Student: What is the target, and where does the binder sit?

Tutor: It is a bacterial transporter, or possibly one domain of it, and the binder is a nanobody set against a mostly helical patch. All structures here are predicted, and every statement about binding is computed from them rather than measured.

Student: I number each chain sequentially, without an antibody scheme.

The target is MSDPTLPSGAPAPKPATQPRNPLHGVTLEAMVTQLADFYGWDGLAQRVPVRCFALDPSVASSLKFLRKTPWAREKVEGLYLFMLREQRRVR

The starting nanobody is QLQLVESGGGLVQAGGSLRLSCTASGSVDDMGWFRQGPGKEREFVAYIFLSVGKIYYADSVKGRFTISRDNAKNTLYLQMNSLKSEDTAVYYCAADRSSYTFEMVWGKGTRVTVSS

This is the structural model for those sequences.
């Protein structure tokens, strides 16, 4: 590692952010909250199979896990976009 | 309907190598490997998001394990080098069939035993 002093808890600085990103302005907290409301914690665990959705789930514990777990965060973000399409289709 | 067929598990001495294979019977969006050691919870090993080519590894396997894919064969590989006794586990392939369903499909697992 060429820089052992890299900040461990901070997100990487973004280059010029694209404002038309479909997740622009949506926090991970908002995504998890809405997913849990829509699918229930059991339904969320079936779609993203991580322990924090299956065992004593909460928004707080889920955020802690997802911030450390990039593959799972990517699954959650994809599921959130899928949920938004499903909400429009059901209407 | 989607089936995942794993192979390549077996008994190997510490320091050795194995290659696991997982063939999907249909189209998938992302795939990966998980494992469950004796008396332990299932844990993440490696994952690939196929459309963007993003690959993730657990810290415990970085530098030793390599995930790769043969798109023509619908087959995911896990090359495991420098195996240690703590790599002993049943290794499971998992895949997401379609972004429309977001339902995970799991293989039955393949057993890897690393002897010292």
């Amino acid at each position: 590692m060429s820089d052992p002093t890299l900040p461990s808890g901070a997100p990487a600085p973004k280059p010029a952010t694209q404002p038309r990103n479909p997740l622009h302005g949506v926090t991970l907290e908002a995504m998890v909250t809405q997913l849990a409301d829509f699918y229930g914690w059991d339904g969320l665990a079936q779609r993203v199979p991580v322990r924090c959705f299956a065992l004593d789930p909460s928004v707080a514990s889920s955020l802690k896990f997802l911030r450390k777990t990039p593959w799972a965060r990517e699954k959650v973000e994809g599921l959130y976009l899928f949920m938004l399409r499903e909400q429009r289709r059901v209407r | 309907q989607l089936q995942l067929v794993e192979s390549g598990g077996g008994l190997v001495q510490a320091g050795g190598s194995l290659r696991l294979s997982c063939t999907a019977s249909g189209s998938v969006d992302d795939m990966g490997w998980f494992r469950q050691g004796p008396g332990k919870e299932r844990e993440f090993v490696a994952y690939i998001f196929l459309s963007v080519g993003k690959i993730y590894y657990a810290d415990s396997v970085k530098g030793r394990f390599t995930i790769s894919r043969d798109n023509a064969k619908n087959t995911l590989y896990l090359q495991m080098n420098s195996l240690k006794s703590e790599d002993t586990a049943v290794y499971y392939c998992a895949a997401d069939r379609s972004s429309y369903t977001f339902e995970m499909v799991w293989g039955k697992g393949t057993r890897v035993t690393v002897s010292s």

Binder Tyr47 rests against target Trp71. What does p.Tyr47Phe do?

Tutor: Predicted binding is reduced, so the starting design remains the parent, meaning the best design so far. The mutant has no reliable placement, leaving the role of the lost hydroxyl unclear.

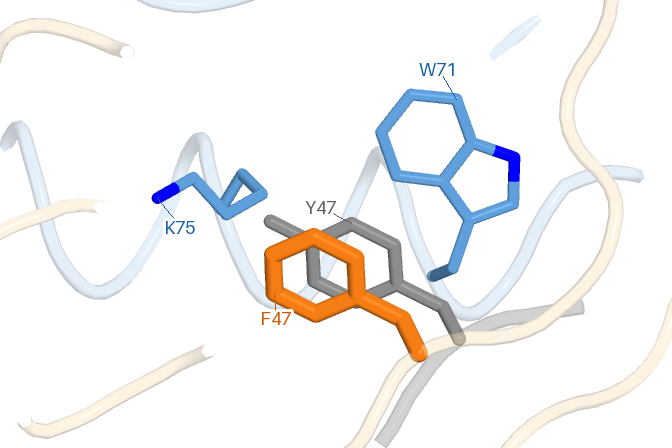
Replacement p.Tyr47Phe beside target Trp71 and Lys75, with the old side chain gray, the new one orange and target residues blue. These views use one predicted model apiece and draw its polar contacts as dashes; the description keeps to bonds found in a majority of the models.

Student: Binder Ser99 and Tyr100 graze target Phe82, and Met104 lies on target Pro49. What about p.Ser99Ile/p.Tyr100Val/p.Met104Trp?

Tutor: The modelled interaction gets weaker. Ile99 still grazes Phe82 and Val100 packs against it, while Trp104 meets target Pro49, Trp71 and Lys75 and hydrogen-bonds to the target's Arg47 backbone. The binder shifts, perhaps to fit the tryptophan, but no single replacement can be blamed.

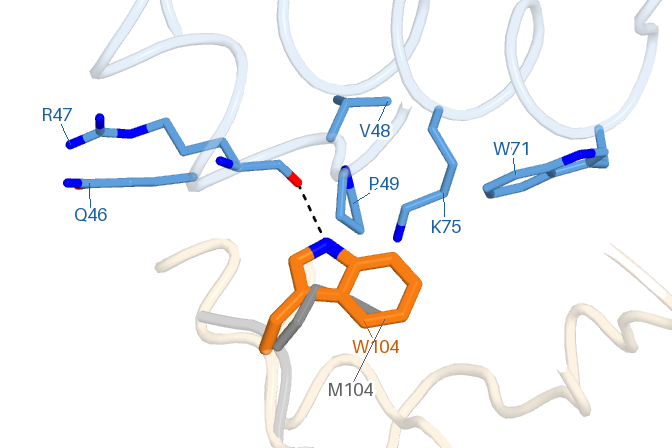
Replacement p.Met104Trp near target Arg47, Pro49, Trp71 and Lys75, with the parent overlaid on the mutant's pose.

Student: Binder Phe49 touches target Trp71, Glu74 and Lys75; Tyr56 meets target Pro70, Trp71 and Glu74; Phe102 covers target Gly78, Leu79 and Phe82. How does p.Phe49Tyr/p.Tyr56Ile/p.Phe102Leu fare?

Tutor: It is predicted to diminish binding greatly, and no dependable pose emerges. Losing aromatic surface may be responsible, though the replacements are not separated here.

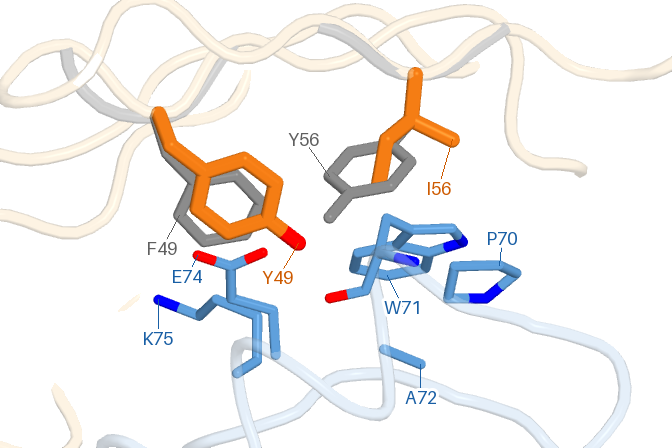
Replacements p.Phe49Tyr/p.Tyr56Ile overlaid on the parent's pose, near target Pro70, Trp71, Glu74 and Lys75.

Student: Binder Val52 only just reaches target Glu74. What does p.Val52Leu do?

Tutor: Predicted binding is improved, and this mutant becomes the parent. Leu52 packs against Glu74, while binder Tyr47 leaves target Trp71. The longer side chain plausibly closes a small gap.

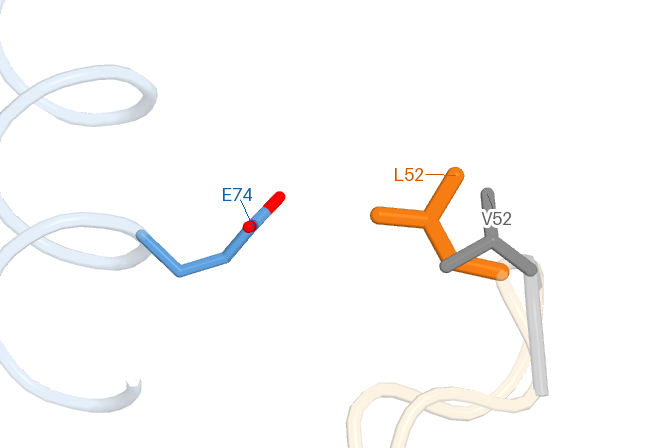
Replacement p.Val52Leu beside target Glu74.

Student: Binder Ile55 has no consistent target contact. What about p.Ile55Thr?

Tutor: The modelled interaction weakens, so the parent stays. Thr55 also makes no lasting contact, although binder Tyr47 returns to target Trp71. Isoleucine may help support the binder's own structure.

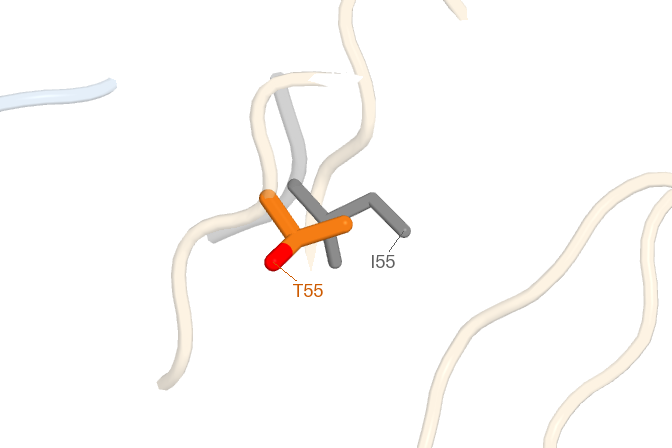
Replacement p.Ile55Thr, with no target residue close enough to draw.

Student: Binder Asp96 forms a salt bridge with target Lys75. What happens with p.Asp96Trp?

Tutor: Predicted binding is reduced. Trp96 lies against target Lys75 and Leu79, and binder Phe102 loses target Gly78. Bulky packing seems a poor substitute for a polar partner to the lysine.

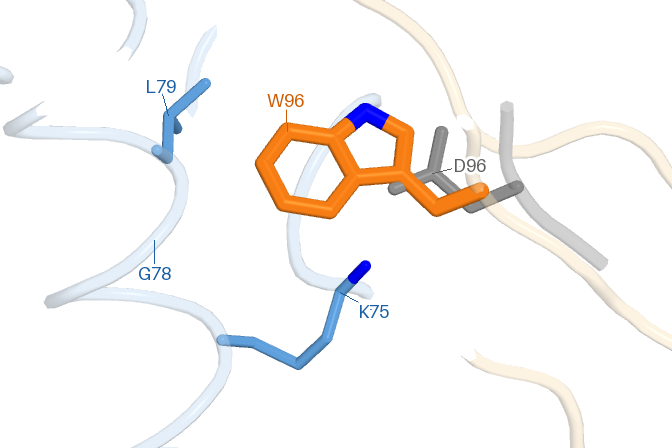
Replacement p.Asp96Trp with target Lys75, Gly78 and Leu79.

Student: And p.Tyr100Asp, where the tyrosine skims target Phe82?

Tutor: It is predicted to diminish binding. Asp100 skims Phe82 too, so the contacts offer little explanation. A charge may be unwelcome beside that nonpolar ring.

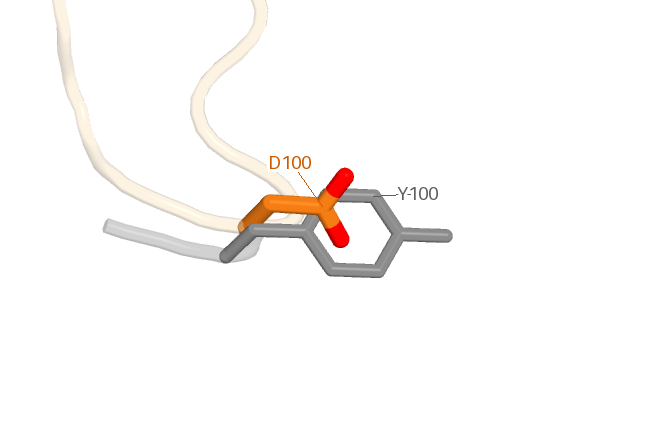
Replacement p.Tyr100Asp, with no target residue close enough to draw.

Student: Binder Tyr56 lies against target Pro70 and Trp71 and hydrogen-bonds to target Glu74. What does p.Tyr56Ile do alone?

Tutor: The modelled interaction gets much weaker, with no trustworthy pose. Isoleucine offers neither a flat ring for packing nor a hydroxyl for the glutamate, which probably explains the loss. This replacement could also account for the earlier triple mutant containing it.

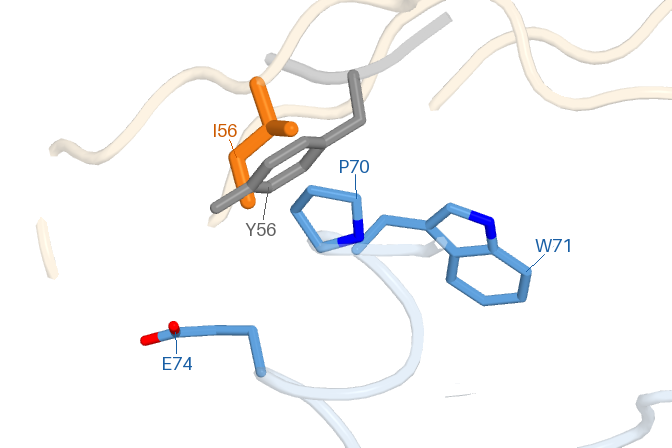
Replacement p.Tyr56Ile with target Pro70, Trp71 and Glu74.

Student: Binder Asp29 makes no regular contact with the target. How does p.Asp29Ala fare?

Tutor: Predicted binding is reduced. Ala29 makes none either, but binder Glu103 loses its packing and salt bridge with target Arg47, suggesting an indirect effect on loop position.

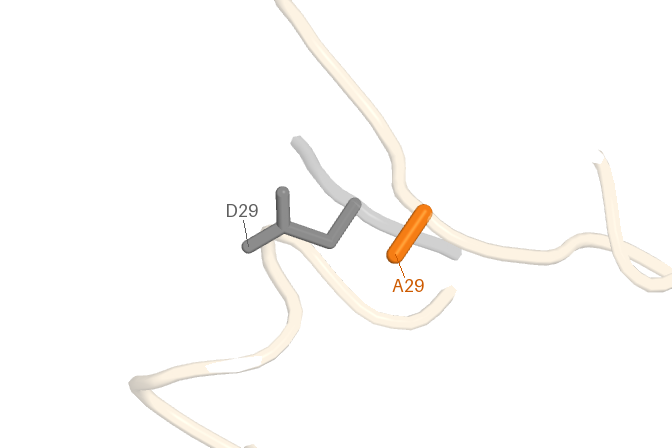
Replacement p.Asp29Ala, with no target residue close enough to draw.

Student: In the Leu52 parent, binder Tyr47 leans on target Lys75. What does p.Tyr47Phe do here?

Tutor: It is predicted to boost binding, giving a new parent. Phe47 stays against Lys75, although binder Asp30 loses its salt bridge to that lysine. The contacts do not explain the gain. Since the same replacement sets the starting design back, its effect apparently depends on its surroundings.

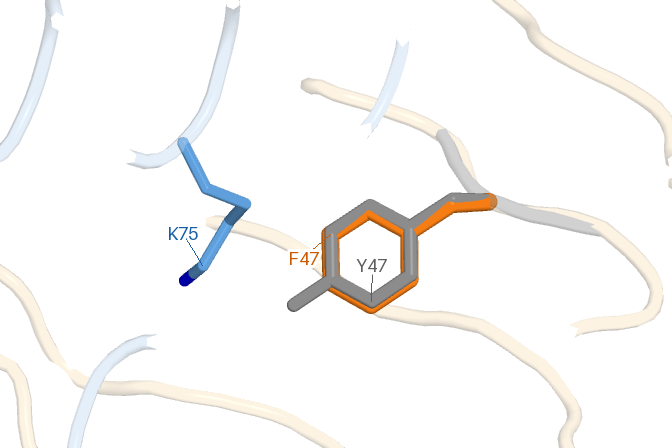
Replacement p.Tyr47Phe beside target Lys75, with the parent overlaid on the mutant's pose.

Student: Binder Gly53 has no stable contact, Asp96 pairs with target Lys75, and Ser99 brushes target Phe82. What about p.Gly53Leu/p.Asp96Gln/p.Ser99Gln?

Tutor: Predicted binding is sharply reduced, and the mutant cannot be placed with confidence. Leucine might strain a turn that relies on glycine's flexibility, but the cause is not isolated.

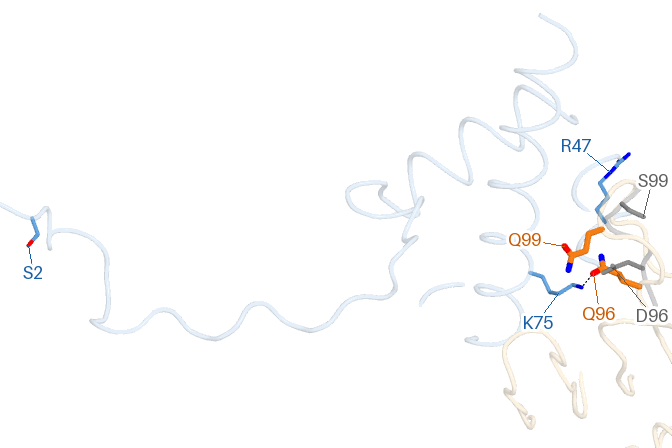
Replacements p.Asp96Gln/p.Ser99Gln with target Ser2, Arg47 and Lys75.

Student: Binder Asp29 still lacks a regular target partner. What does p.Asp29Ala do in this parent?

Tutor: The modelled interaction again gets weaker. Ala29 gains no consistent contact and nothing changes elsewhere, so the earlier loss at Glu103 is unlikely to be the whole explanation.

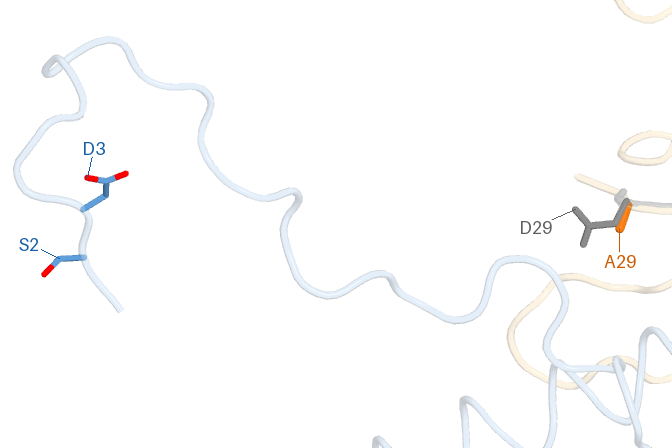
Replacement p.Asp29Ala with target Ser2 and Asp3.

Student: And p.Ile55Thr in this parent, where Ile55 likewise has no lasting target contact?

Tutor: It is predicted to diminish binding greatly. Thr55 remains off the interface, while binder Met104 loses its packing against target Arg47. Both results at this position suggest a supporting role, perhaps in positioning the neighbouring Tyr56.

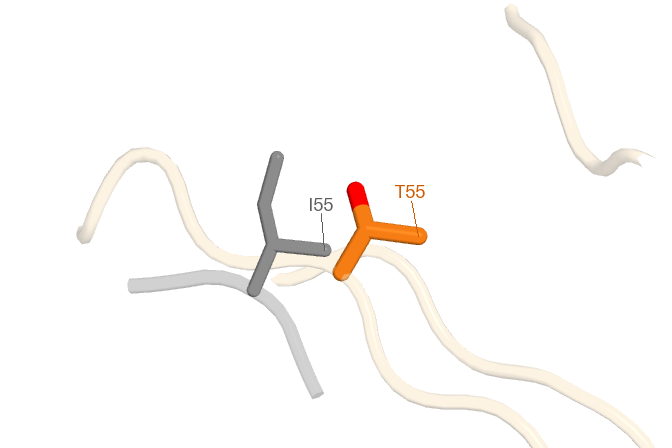
Replacement p.Ile55Thr, with no target residue near enough to show.

Student: Binder Phe47 lies on target Lys75, Leu52 lies on target Glu74, and Asp96 forms its salt bridge with Lys75. How does p.Phe47Tyr/p.Leu52Thr/p.Asp96Gln fare?

Tutor: The modelled interaction gets stronger, and this mutant becomes the parent. Tyr47 keeps the packing, Thr52 only brushes Glu74, and Gln96 hydrogen-bonds to Lys75. Binder Asp30 now packs against that lysine and regains its salt bridge. This rearrangement of polar partners may suit Lys75, but the credit belongs to the combination.

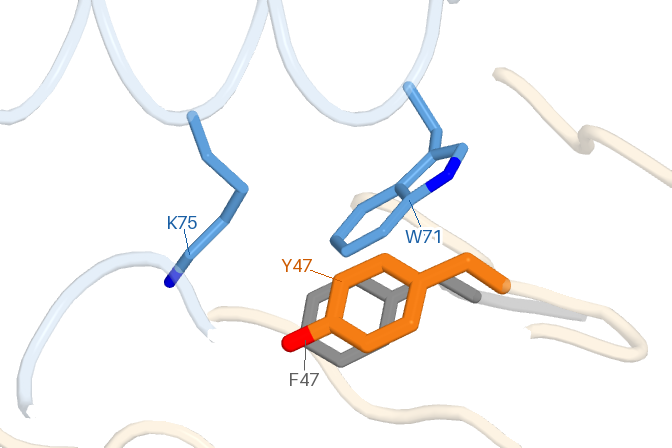
Replacement p.Phe47Tyr with target Trp71 and Lys75.

Student: Binder Phe49 touches target Glu74 and Lys75, and Phe102 covers target Arg47, Gly78, Leu79 and Phe82. Met104 lies on target Arg47 and Pro49, with a backbone hydrogen bond to target Gln46. What about p.Phe49Trp/p.Phe102Leu/p.Met104Phe?

Tutor: Predicted binding is greatly reduced, leaving no reliable pose. The larger side chains may crowd the site, or leucine may cover too little of it; their effects cannot be separated.

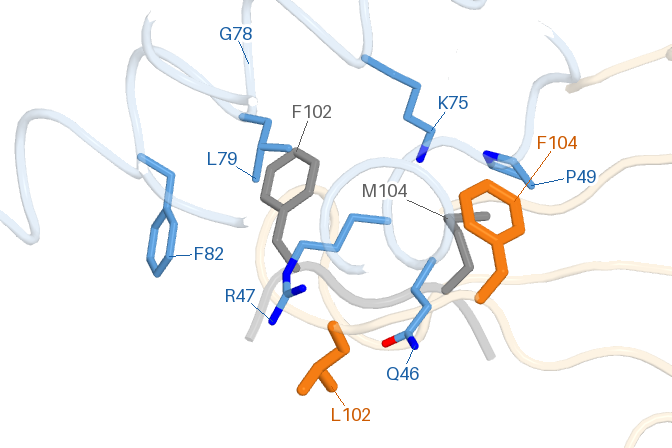
Replacements p.Phe102Leu/p.Met104Phe near target Gln46, Arg47, Pro49, Gly78, Leu79 and Phe82.

Student: Binder Asp30 both packs against target Lys75 and pairs with its charge. What does p.Asp30Glu do?

Tutor: Predicted binding is essentially unchanged, so the parent stays. Glu30 keeps the salt bridge without the packing, suggesting that charge matters more than length here.

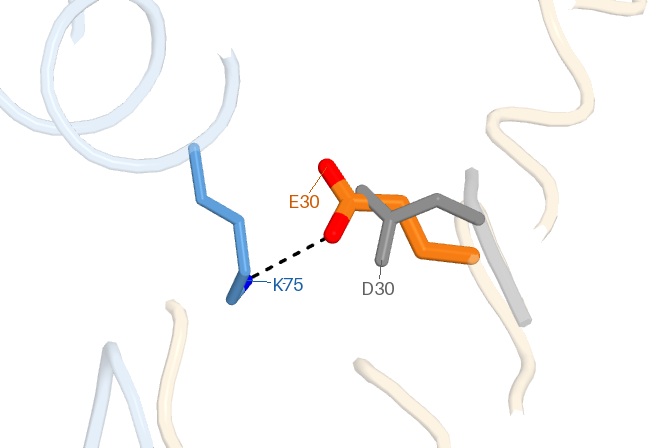
Replacement p.Asp30Glu beside target Lys75.

Student: Which design is best overall?

Tutor: The current parent, whose predicted binding is greatly improved over the start and whose interface is modelled with confidence. With Tyr47 restored, its net change is p.Val52Thr/p.Asp96Gln.

Its sequence is QLQLVESGGGLVQAGGSLRLSCTASGSVDDMGWFRQGPGKEREFVAYIFLSTGKIYYADSVKGRFTISRDNAKNTLYLQMNSLKSEDTAVYYCAAQRSSYTFEMVWGKGTRVTVSS

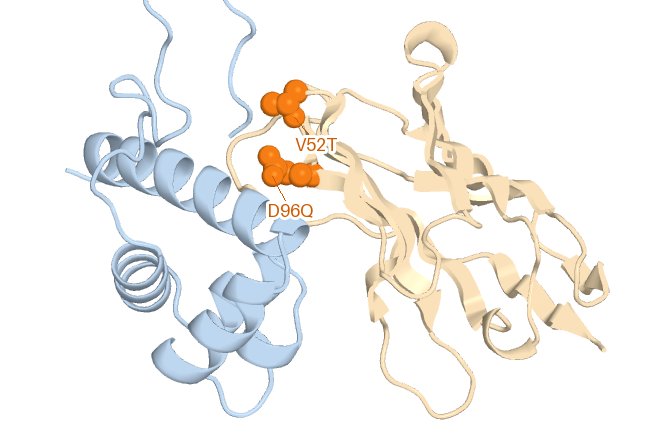
The whole complex, with the target pale blue, the binder pale orange and the side chains of p.Val52Thr/p.Asp96Gln as orange spheres.

Student: What does this target want from a binder?

Tutor: The predictions favor aromatic side chains around target Pro70, Trp71 and Glu74. The clearest case is binder Tyr56, with both ring and hydroxyl engaged, accompanied by Phe34, Phe44 and Phe49. For target Lys75 they favor an acid at binder position 30, a polar partner at 96 and a ring at 47, with the best choices at 47, 52 and 96 apparently depending on one another.

Binder Phe102 covers the nonpolar patch around target Leu79 and Phe82, and binder Met104 and Trp106 cover target Pro49. Binder Glu41 and Glu103 pair with target Arg51 and Arg47, respectively. None of these binder residues is replaced alone, so their importance is inferred from contacts.

The predictions argue against isoleucine at binder position 56, tryptophan at 96 and aspartate at 100. They also favor keeping Asp29 and Ile55, even though neither consistently touches the target.